Single swaps in a minibinder for a bacterial nucleoside 2-deoxyribosyltransferase-like protein

Target sequence: MPKPLIYIAAPLFNEGERALNDAIRTTLIDAADVYLRQLDGTLLAEAIERGEAPEFATKEVFRRDIEALQRCDILLIVLNGRVVDEGAAFELGVAWALGKTCVAFKNDPRQLLAIGDNPMIAQAVSASSEVLCR

Starting binder sequence: MSEEEREELRELTKEQARLLLEAISEASGYKPIETEEDEDSVSIAFIPEDADESYEVVDKRTFYLAKIPYYPQ

Folding the sequences together gives this model.
Amino acid sequence: MPKPLIYIAAPLFNEGERALNDAIRTTLIDAADVYLRQLDGTLLAEAIERGEAPEFATKEVFRRDIEALQRCDILLIVLNGRVVDEGAAFELGVAWALGKTCVAFKNDPRQLLAIGDNPMIAQAVSASSEVLCR
Amino acid sequence: MSEEEREELRELTKEQARLLLEAISEASGYKPIETEEDEDSVSIAFIPEDADESYEVVDKRTFYLAKIPYYPQ
């Protein structure tokens, strides 16, 4: 079975978030290739720490992530946390507009809000669910 | 967290795992034909999109919930 490319759209600001993202990738890697920004992309904070000009670093982060979104077959958005990560939500919107299959993952026990609490998020991933059922 | 909330989260996570495995199969040109679940996993058998039901199952993928940390860990 050919391996599709999954783009993981997720928060990655602390060790717990990065560890979750790594665990998700590890579960998937036998069935799919995975683009994970903390491994395969450019992180803005790291680029600035290396002394890159903020304007240049911002453009490179955006360019690399957009190129990965264009290549991917599936967008997986991680909805853990009290609110959806704004970067992940933007990436979901891009993937949806490009016609990618969009799937949600949430296993955060602190909040059991249905995926559909935000209409933009709910509809973007709902269309992917309907495609799978057809 | 109540027992009801914990059960609801588990069922949501299994549903999400099933949808993800189905998306992977479809992107590869396959379709799901059966699903098995237990407490810690979801697995799905796939066949080519154009196969009929007599086609022998060629691949099975399992998503292990216990391998993905719940927050908080």

The site on the target, a nucleoside 2-deoxyribosyltransferase-like protein, was a largely hydrophobic surface formed by a helix (I24, T27, L28, A31) and neighbouring strands (I6, I74, L76, V103, F105). It was bordered by the N-terminus (M1 to P4) and the loop from K106 to P109. The 73-residue binder covered it mainly with its first helix, its third strand and the loop following that strand.

All structures and binding outcomes described here were computed rather than measured. Each candidate carried one swap and was compared with the parent, the best design up to that point.

1. The swap I68S probably cost affinity, according to the prediction. In the parent, this loop isoleucine lay against target I24 and F105, whereas the serine candidate could not be placed reliably on the target. A small polar side chain was presumably a poor cover for those hydrophobic residues.

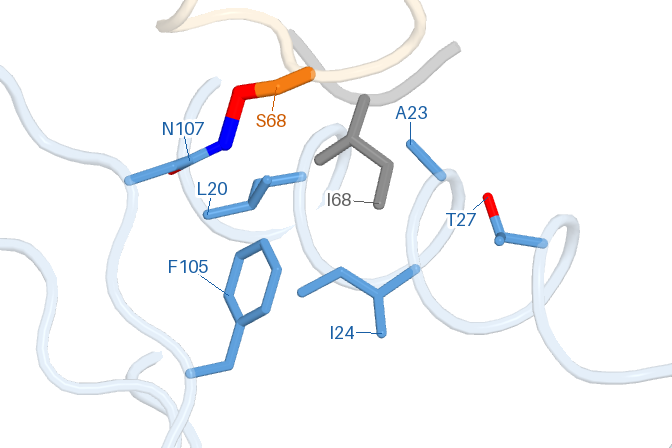
I68S near target I24 and F105, with the old side chain in gray, the new one in orange and target residues in blue. These views use one predicted model apiece and draw its polar contacts as dashes; the text counts only contacts that most of the models share.

2. After L20K, the predicted affinity was lower. Binder L20, on the first helix, had rested among target L28, L76 and V103, and with lysine no dependable binding arrangement emerged. The likely difficulty was burying a charge in a patch that offered it no polar partner.

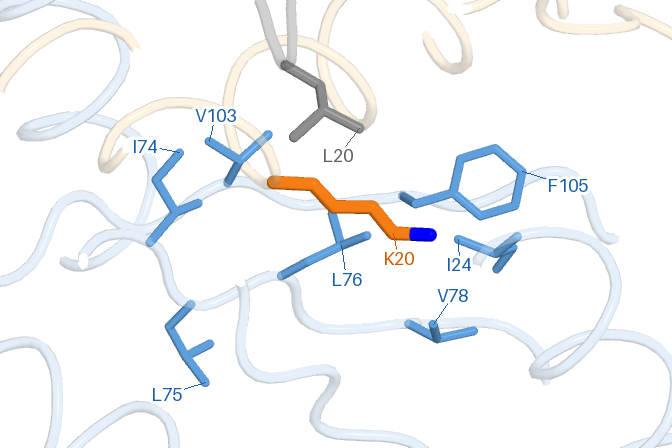
L20K laid onto the parent's pose, near target I74, L76, V103 and F105.

3. What Y30M produced was essentially unaltered binding in the model, and the parent was retained. Both side chains reached target M1 from the binder's first strand. Binder T13 gained contact with target F105, while binder S28 lost its contact with target M1 and its hydrogen bond to target P2, changes that may have offset each other.

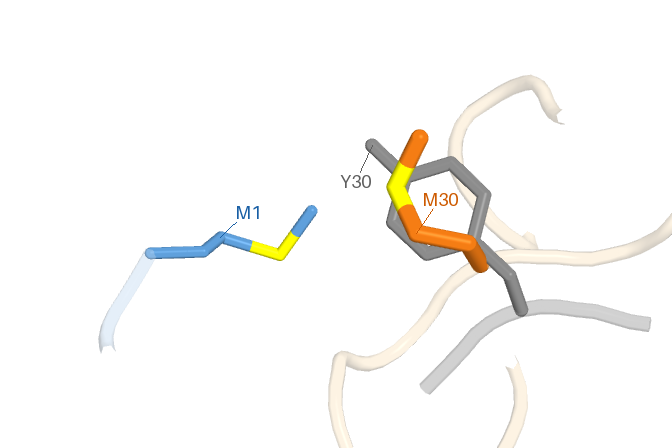
Y30M beside target M1.

4. The prediction for Y64D was a large gain in affinity, and this candidate became the parent. Tyrosine and aspartate alike only grazed target T27 from the third strand, so direct contact did not explain the gain. Elsewhere, binder T13 met target F105 and binder I68 met target A23, which might reflect better seating of the binder.

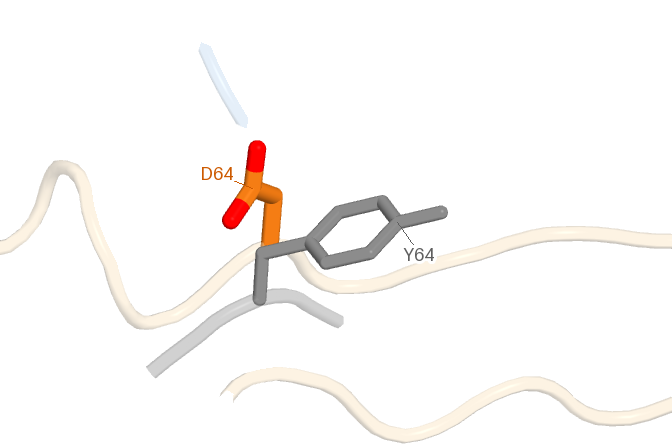
Y64D, with no target residue close enough to be drawn.

5. After E26K, the computed affinity fell. The glutamate on the first helix had no persistent target contact in this parent, and lysine merely brushed target V131. Reversing the charge may have been electrostatically unfavourable, but the contacts gave no clear reason.

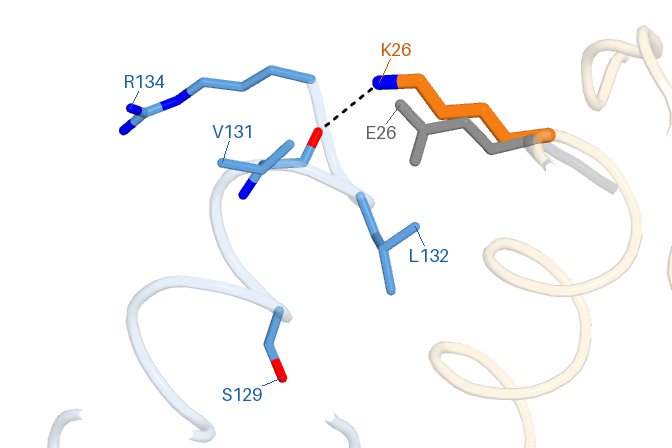
E26K near target S129, V131, L132 and R134.

6. E53M produced weaker predicted binding. Neither residue at this loop position engaged the target steadily. The candidate even added contacts, from binder Q16, A23 and Y70 to target A104, I74 and N107 respectively, leaving the loss unexplained.

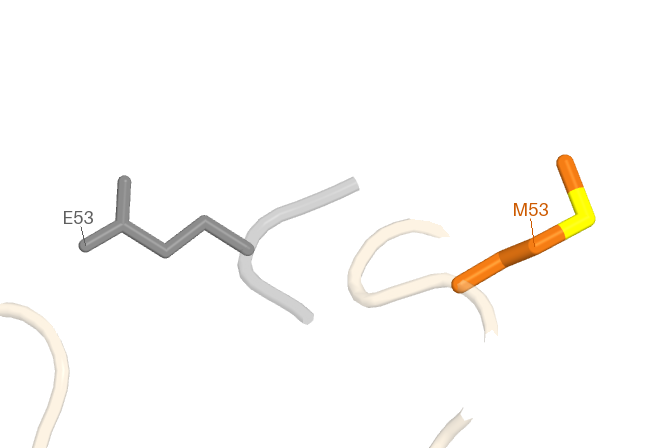
E53M, with the parent laid onto the new pose and no target residue close enough to be drawn.

7. E53R was read from the model as a probable loss in affinity. Arginine, like glutamate, found no lasting partner on the target. Since both replacements at this position removed a negative charge, that charge may have helped through longer-range electrostatics or within the binder itself.

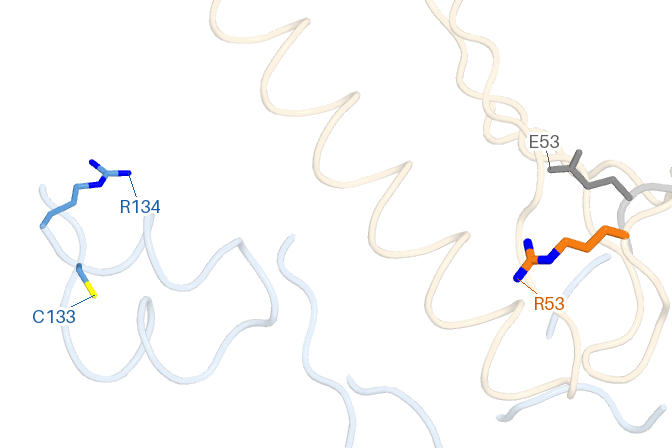
E53R with target C133 and R134.

8. With A23G, the expected affinity was far lower. Binder A23 had lightly touched target I74, T101 and V103, and glycine kept only the faint contact with I74. Glycine also favours helices much less than alanine does, so the missing methyl group plausibly both left a gap and loosened the first helix.

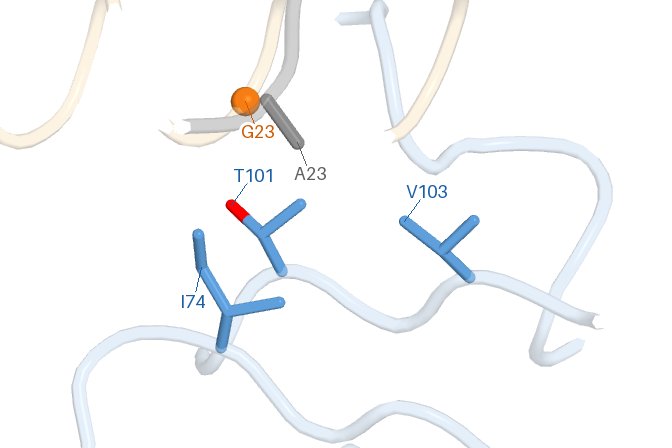
A23G facing target I74, T101 and V103.

9. What S25G produced was tighter predicted binding, and it was carried forward with Y64D as the new parent. Serine and glycine each made only glancing contact with target M1, so the contacts did not account for the gain. Near the end of the first helix, a smaller residue may have allowed an easier local fit.

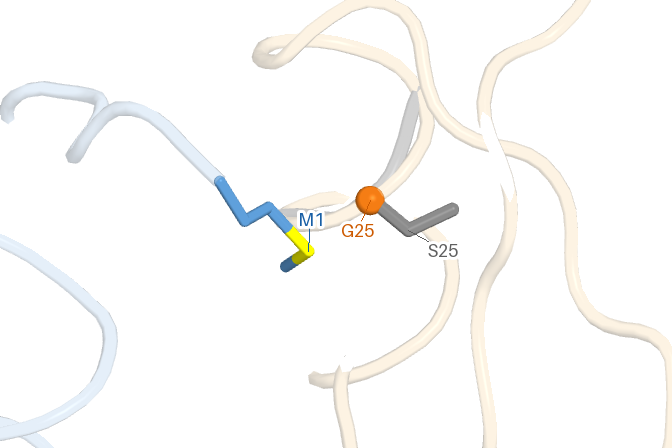
S25G beside target M1.

10. For T62N, the model indicated a probable loss in affinity. This third-strand position skimmed target T27 both before and after the swap. With the contacts unchanged, one possible cause was that β-branched threonine suits a strand better than asparagine does.

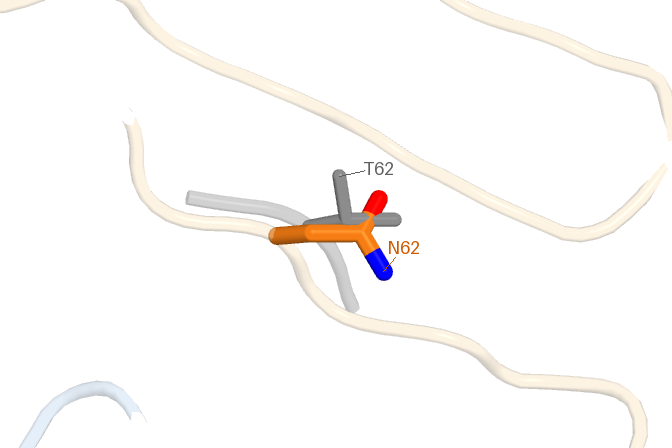
T62N, with no target residue near enough to be shown.

11. After D59W, the predicted affinity dropped sharply. Binder D59, on the third strand, had lain against target M1 and hydrogen-bonded to its backbone; tryptophan met target A31 instead. Binder I24 and A27 also parted from target P4 and I74 respectively, and binder S28 lost its hydrogen bond to target P2. The bulky ring apparently disturbed the whole grip around the target's N-terminus.

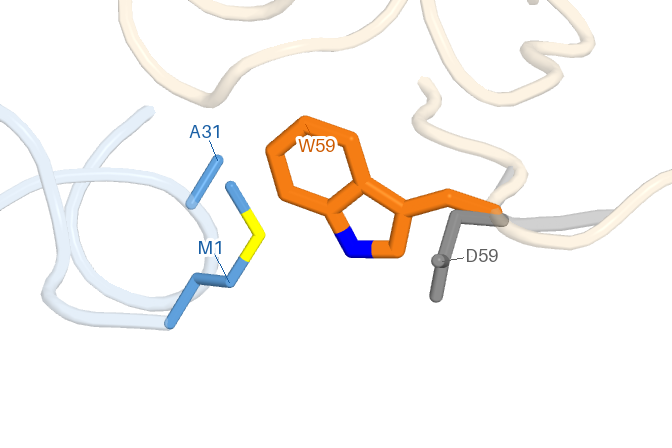
D59W with target M1 and A31.

12. S28N gave much weaker binding in the model. At the end of the first helix, asparagine preserved the serine's contacts with target M1 and P2, including the hydrogen bond to the P2 backbone. Around it, however, binder A27, Y30 and Y70 lost target I74, P2 and P109 respectively, while binder A23, R61 and F63 made new contacts. The larger side chain may have fitted only through a costly rearrangement.

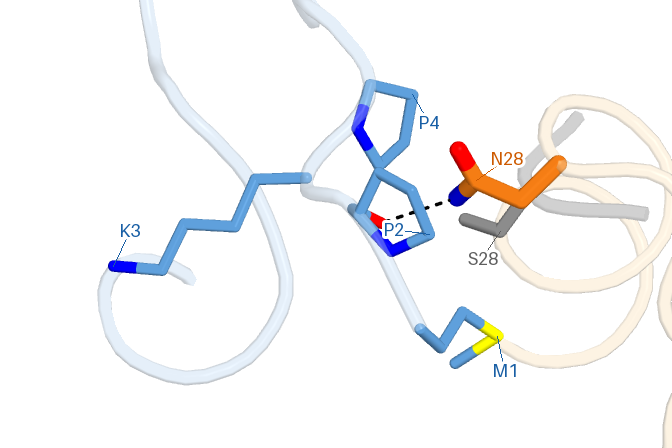
S28N alongside target M1, P2, K3 and P4.

13. The computed verdict on Q16V was a large loss in affinity. From the first helix, glutamine had contacted target F105 and K106 and hydrogen-bonded to the K106 backbone. Valine, shorter and without a polar group, retained only F105, and binder I68 also lost target A23 and I24. New contacts from binder E15 and A23 apparently could not replace this anchor.

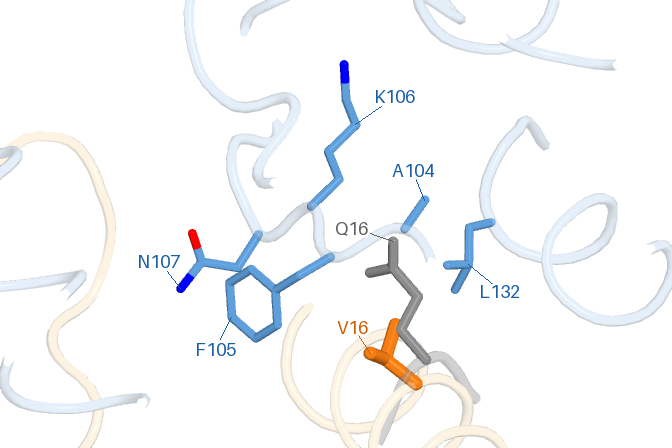
Q16V near target F105, K106 and N107.

14. Following F63Y, the modelled affinity was lower. Both rings sat against target T27 and L28 from the third strand, but binder T13 lost target F105 and binder I68 lost target A23. The added hydroxyl was perhaps awkward to accommodate on this mostly nonpolar surface.

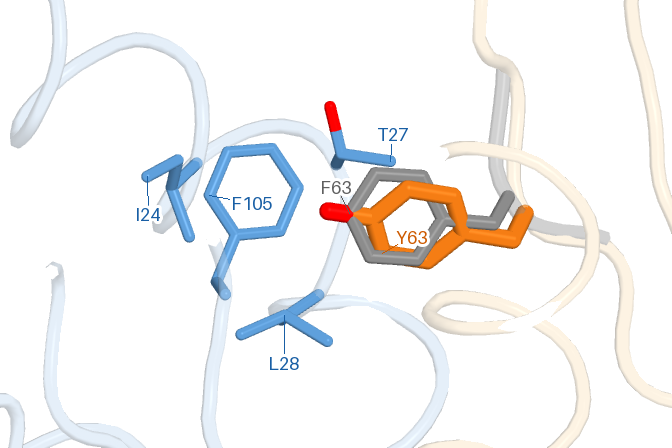
F63Y with target I24, T27, L28 and F105.

15. What F63R produced was far weaker predicted binding. Phenylalanine had covered target T27 and L28, whereas the arginine candidate had no reliable placement. Together with the tyrosine result, this suggested a position that tolerated added polarity poorly and a positive charge still less.

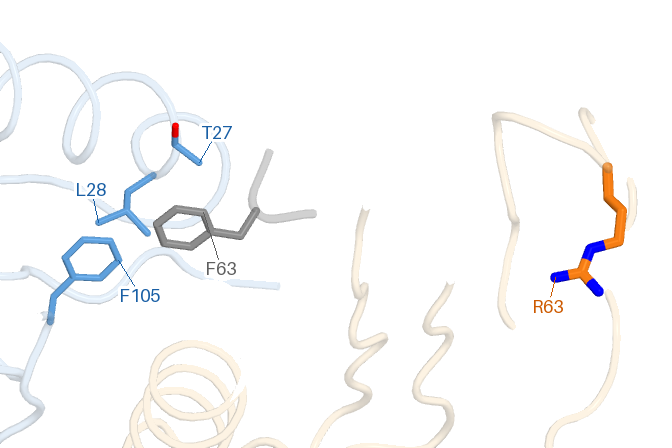
F63R laid onto the parent's pose, near target T27, L28 and F105.

16. Y70G was predicted to reduce affinity. The loop tyrosine had leaned on target P109, and glycine held no stable contact. Aromatic rings pair well with proline, so the loss probably reflected that missing interaction, perhaps compounded by a more flexible loop.

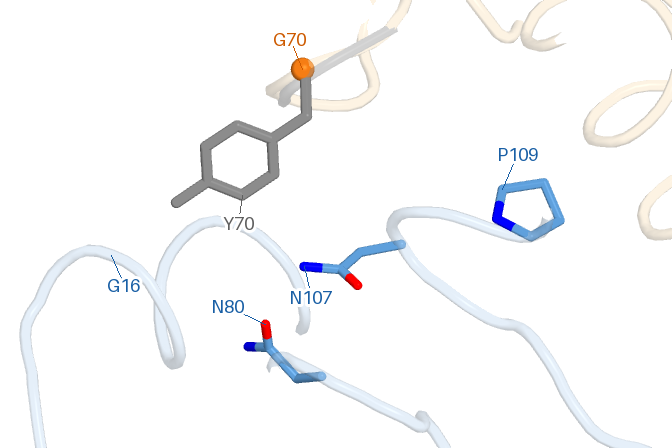
Y70G near target N80, N107 and P109.

17. After Y30M, now made in the parent carrying Y64D and S25G, the predicted affinity was lower. Here tyrosine reached both target M1 and P2, while methionine reached only M1. Binder A27 also lost target I74, and binder D59 lost target M1. The same swap had been neutral earlier, possibly because tyrosine then had no P2 contact to lose.

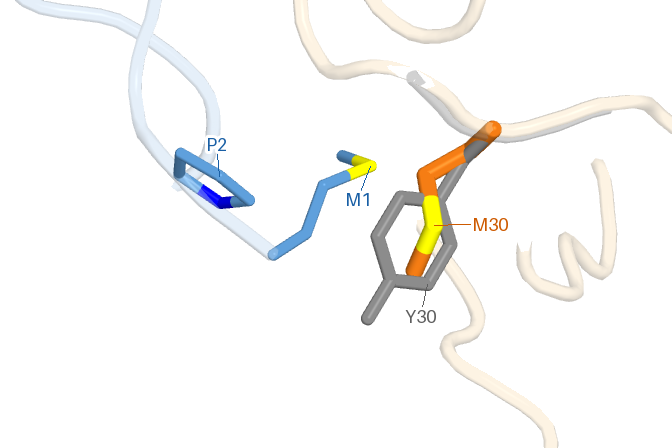
Y30M beside target M1 and P2.

18. G25W produced far weaker binding in the model. Where glycine had scarcely reached target M1, tryptophan pressed against target L28 and A31, and the binder shifted. Despite some new contacts, binder L9, T13 and L20 lost target N107, F105 and L28 respectively. The ring seemed to win its place by displacing the first helix.

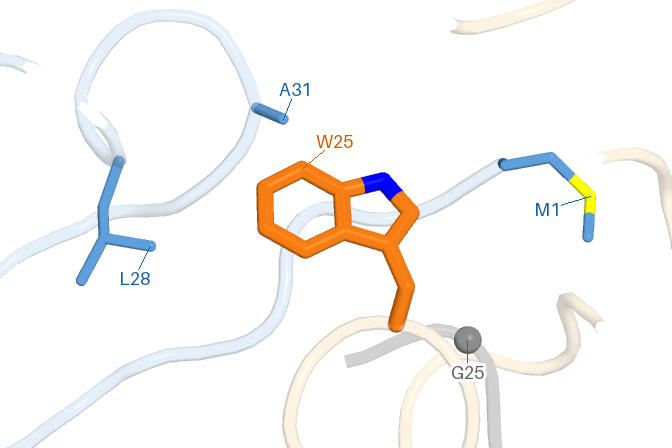
G25W with target M1, L28 and A31.

19. Y30W probably made no real difference to the computed affinity, and the parent was kept. Tryptophan maintained the tyrosine's contacts with target M1 and P2, suggesting that either aromatic ring could span both residues where methionine had not.

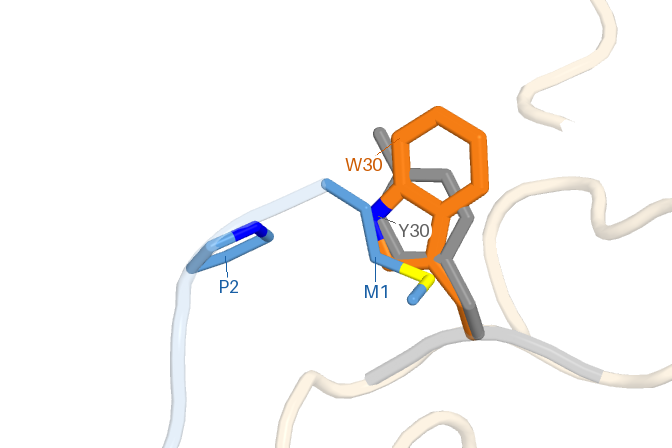
Y30W beside target M1 and P2.

The best design overall was candidate 9, which combined Y64D and S25G and was predicted to bind far more tightly than the starting binder.

Final binder sequence: MSEEEREELRELTKEQARLLLEAIGEASGYKPIETEEDEDSVSIAFIPEDADESYEVVDKRTFDLAKIPYYPQ

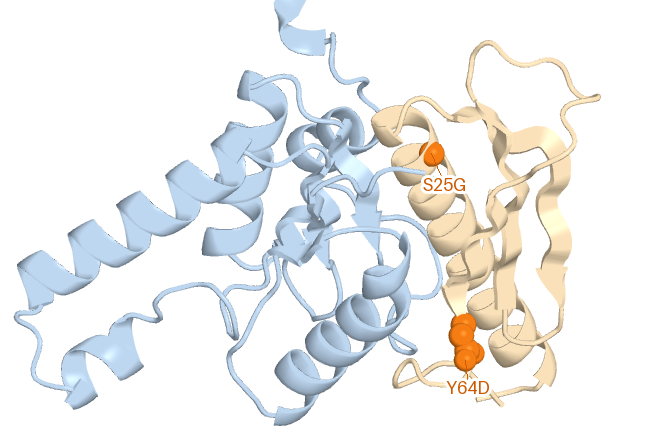
The final complex, with the target in pale blue, the binder in pale orange and the swaps Y64D and S25G as orange spheres.

Taken together, the predictions favoured a hydrophobic centre bordered by hydrogen bonds to the target backbone. The centre called for nonpolar side chains: binder L20 against target L28, L76 and V103, binder F63 against target T27 and L28, and binder I68 against target A23, I24 and F105. At the borders, binder Q16, S28 and D59 bonded to the backbones of target K106, P2 and M1 respectively, and size appeared to matter there as well as polarity. Aromatic rings were preferred beside the target's prolines, with tyrosine or tryptophan at binder position 30 and tyrosine at 70.

Among binder positions with little direct contact, the predictions favoured aspartate over tyrosine at 64, glycine at 25, alanine at 23, threonine at 62 and glutamate at 26 and 53, although the reasons were less certain. They argued against polar or charged groups in the hydrophobic centre, glycine at 23 or 70, a short nonpolar residue at 16, and added bulk at 25, 28 or 59, where the binder met the target's N-terminus.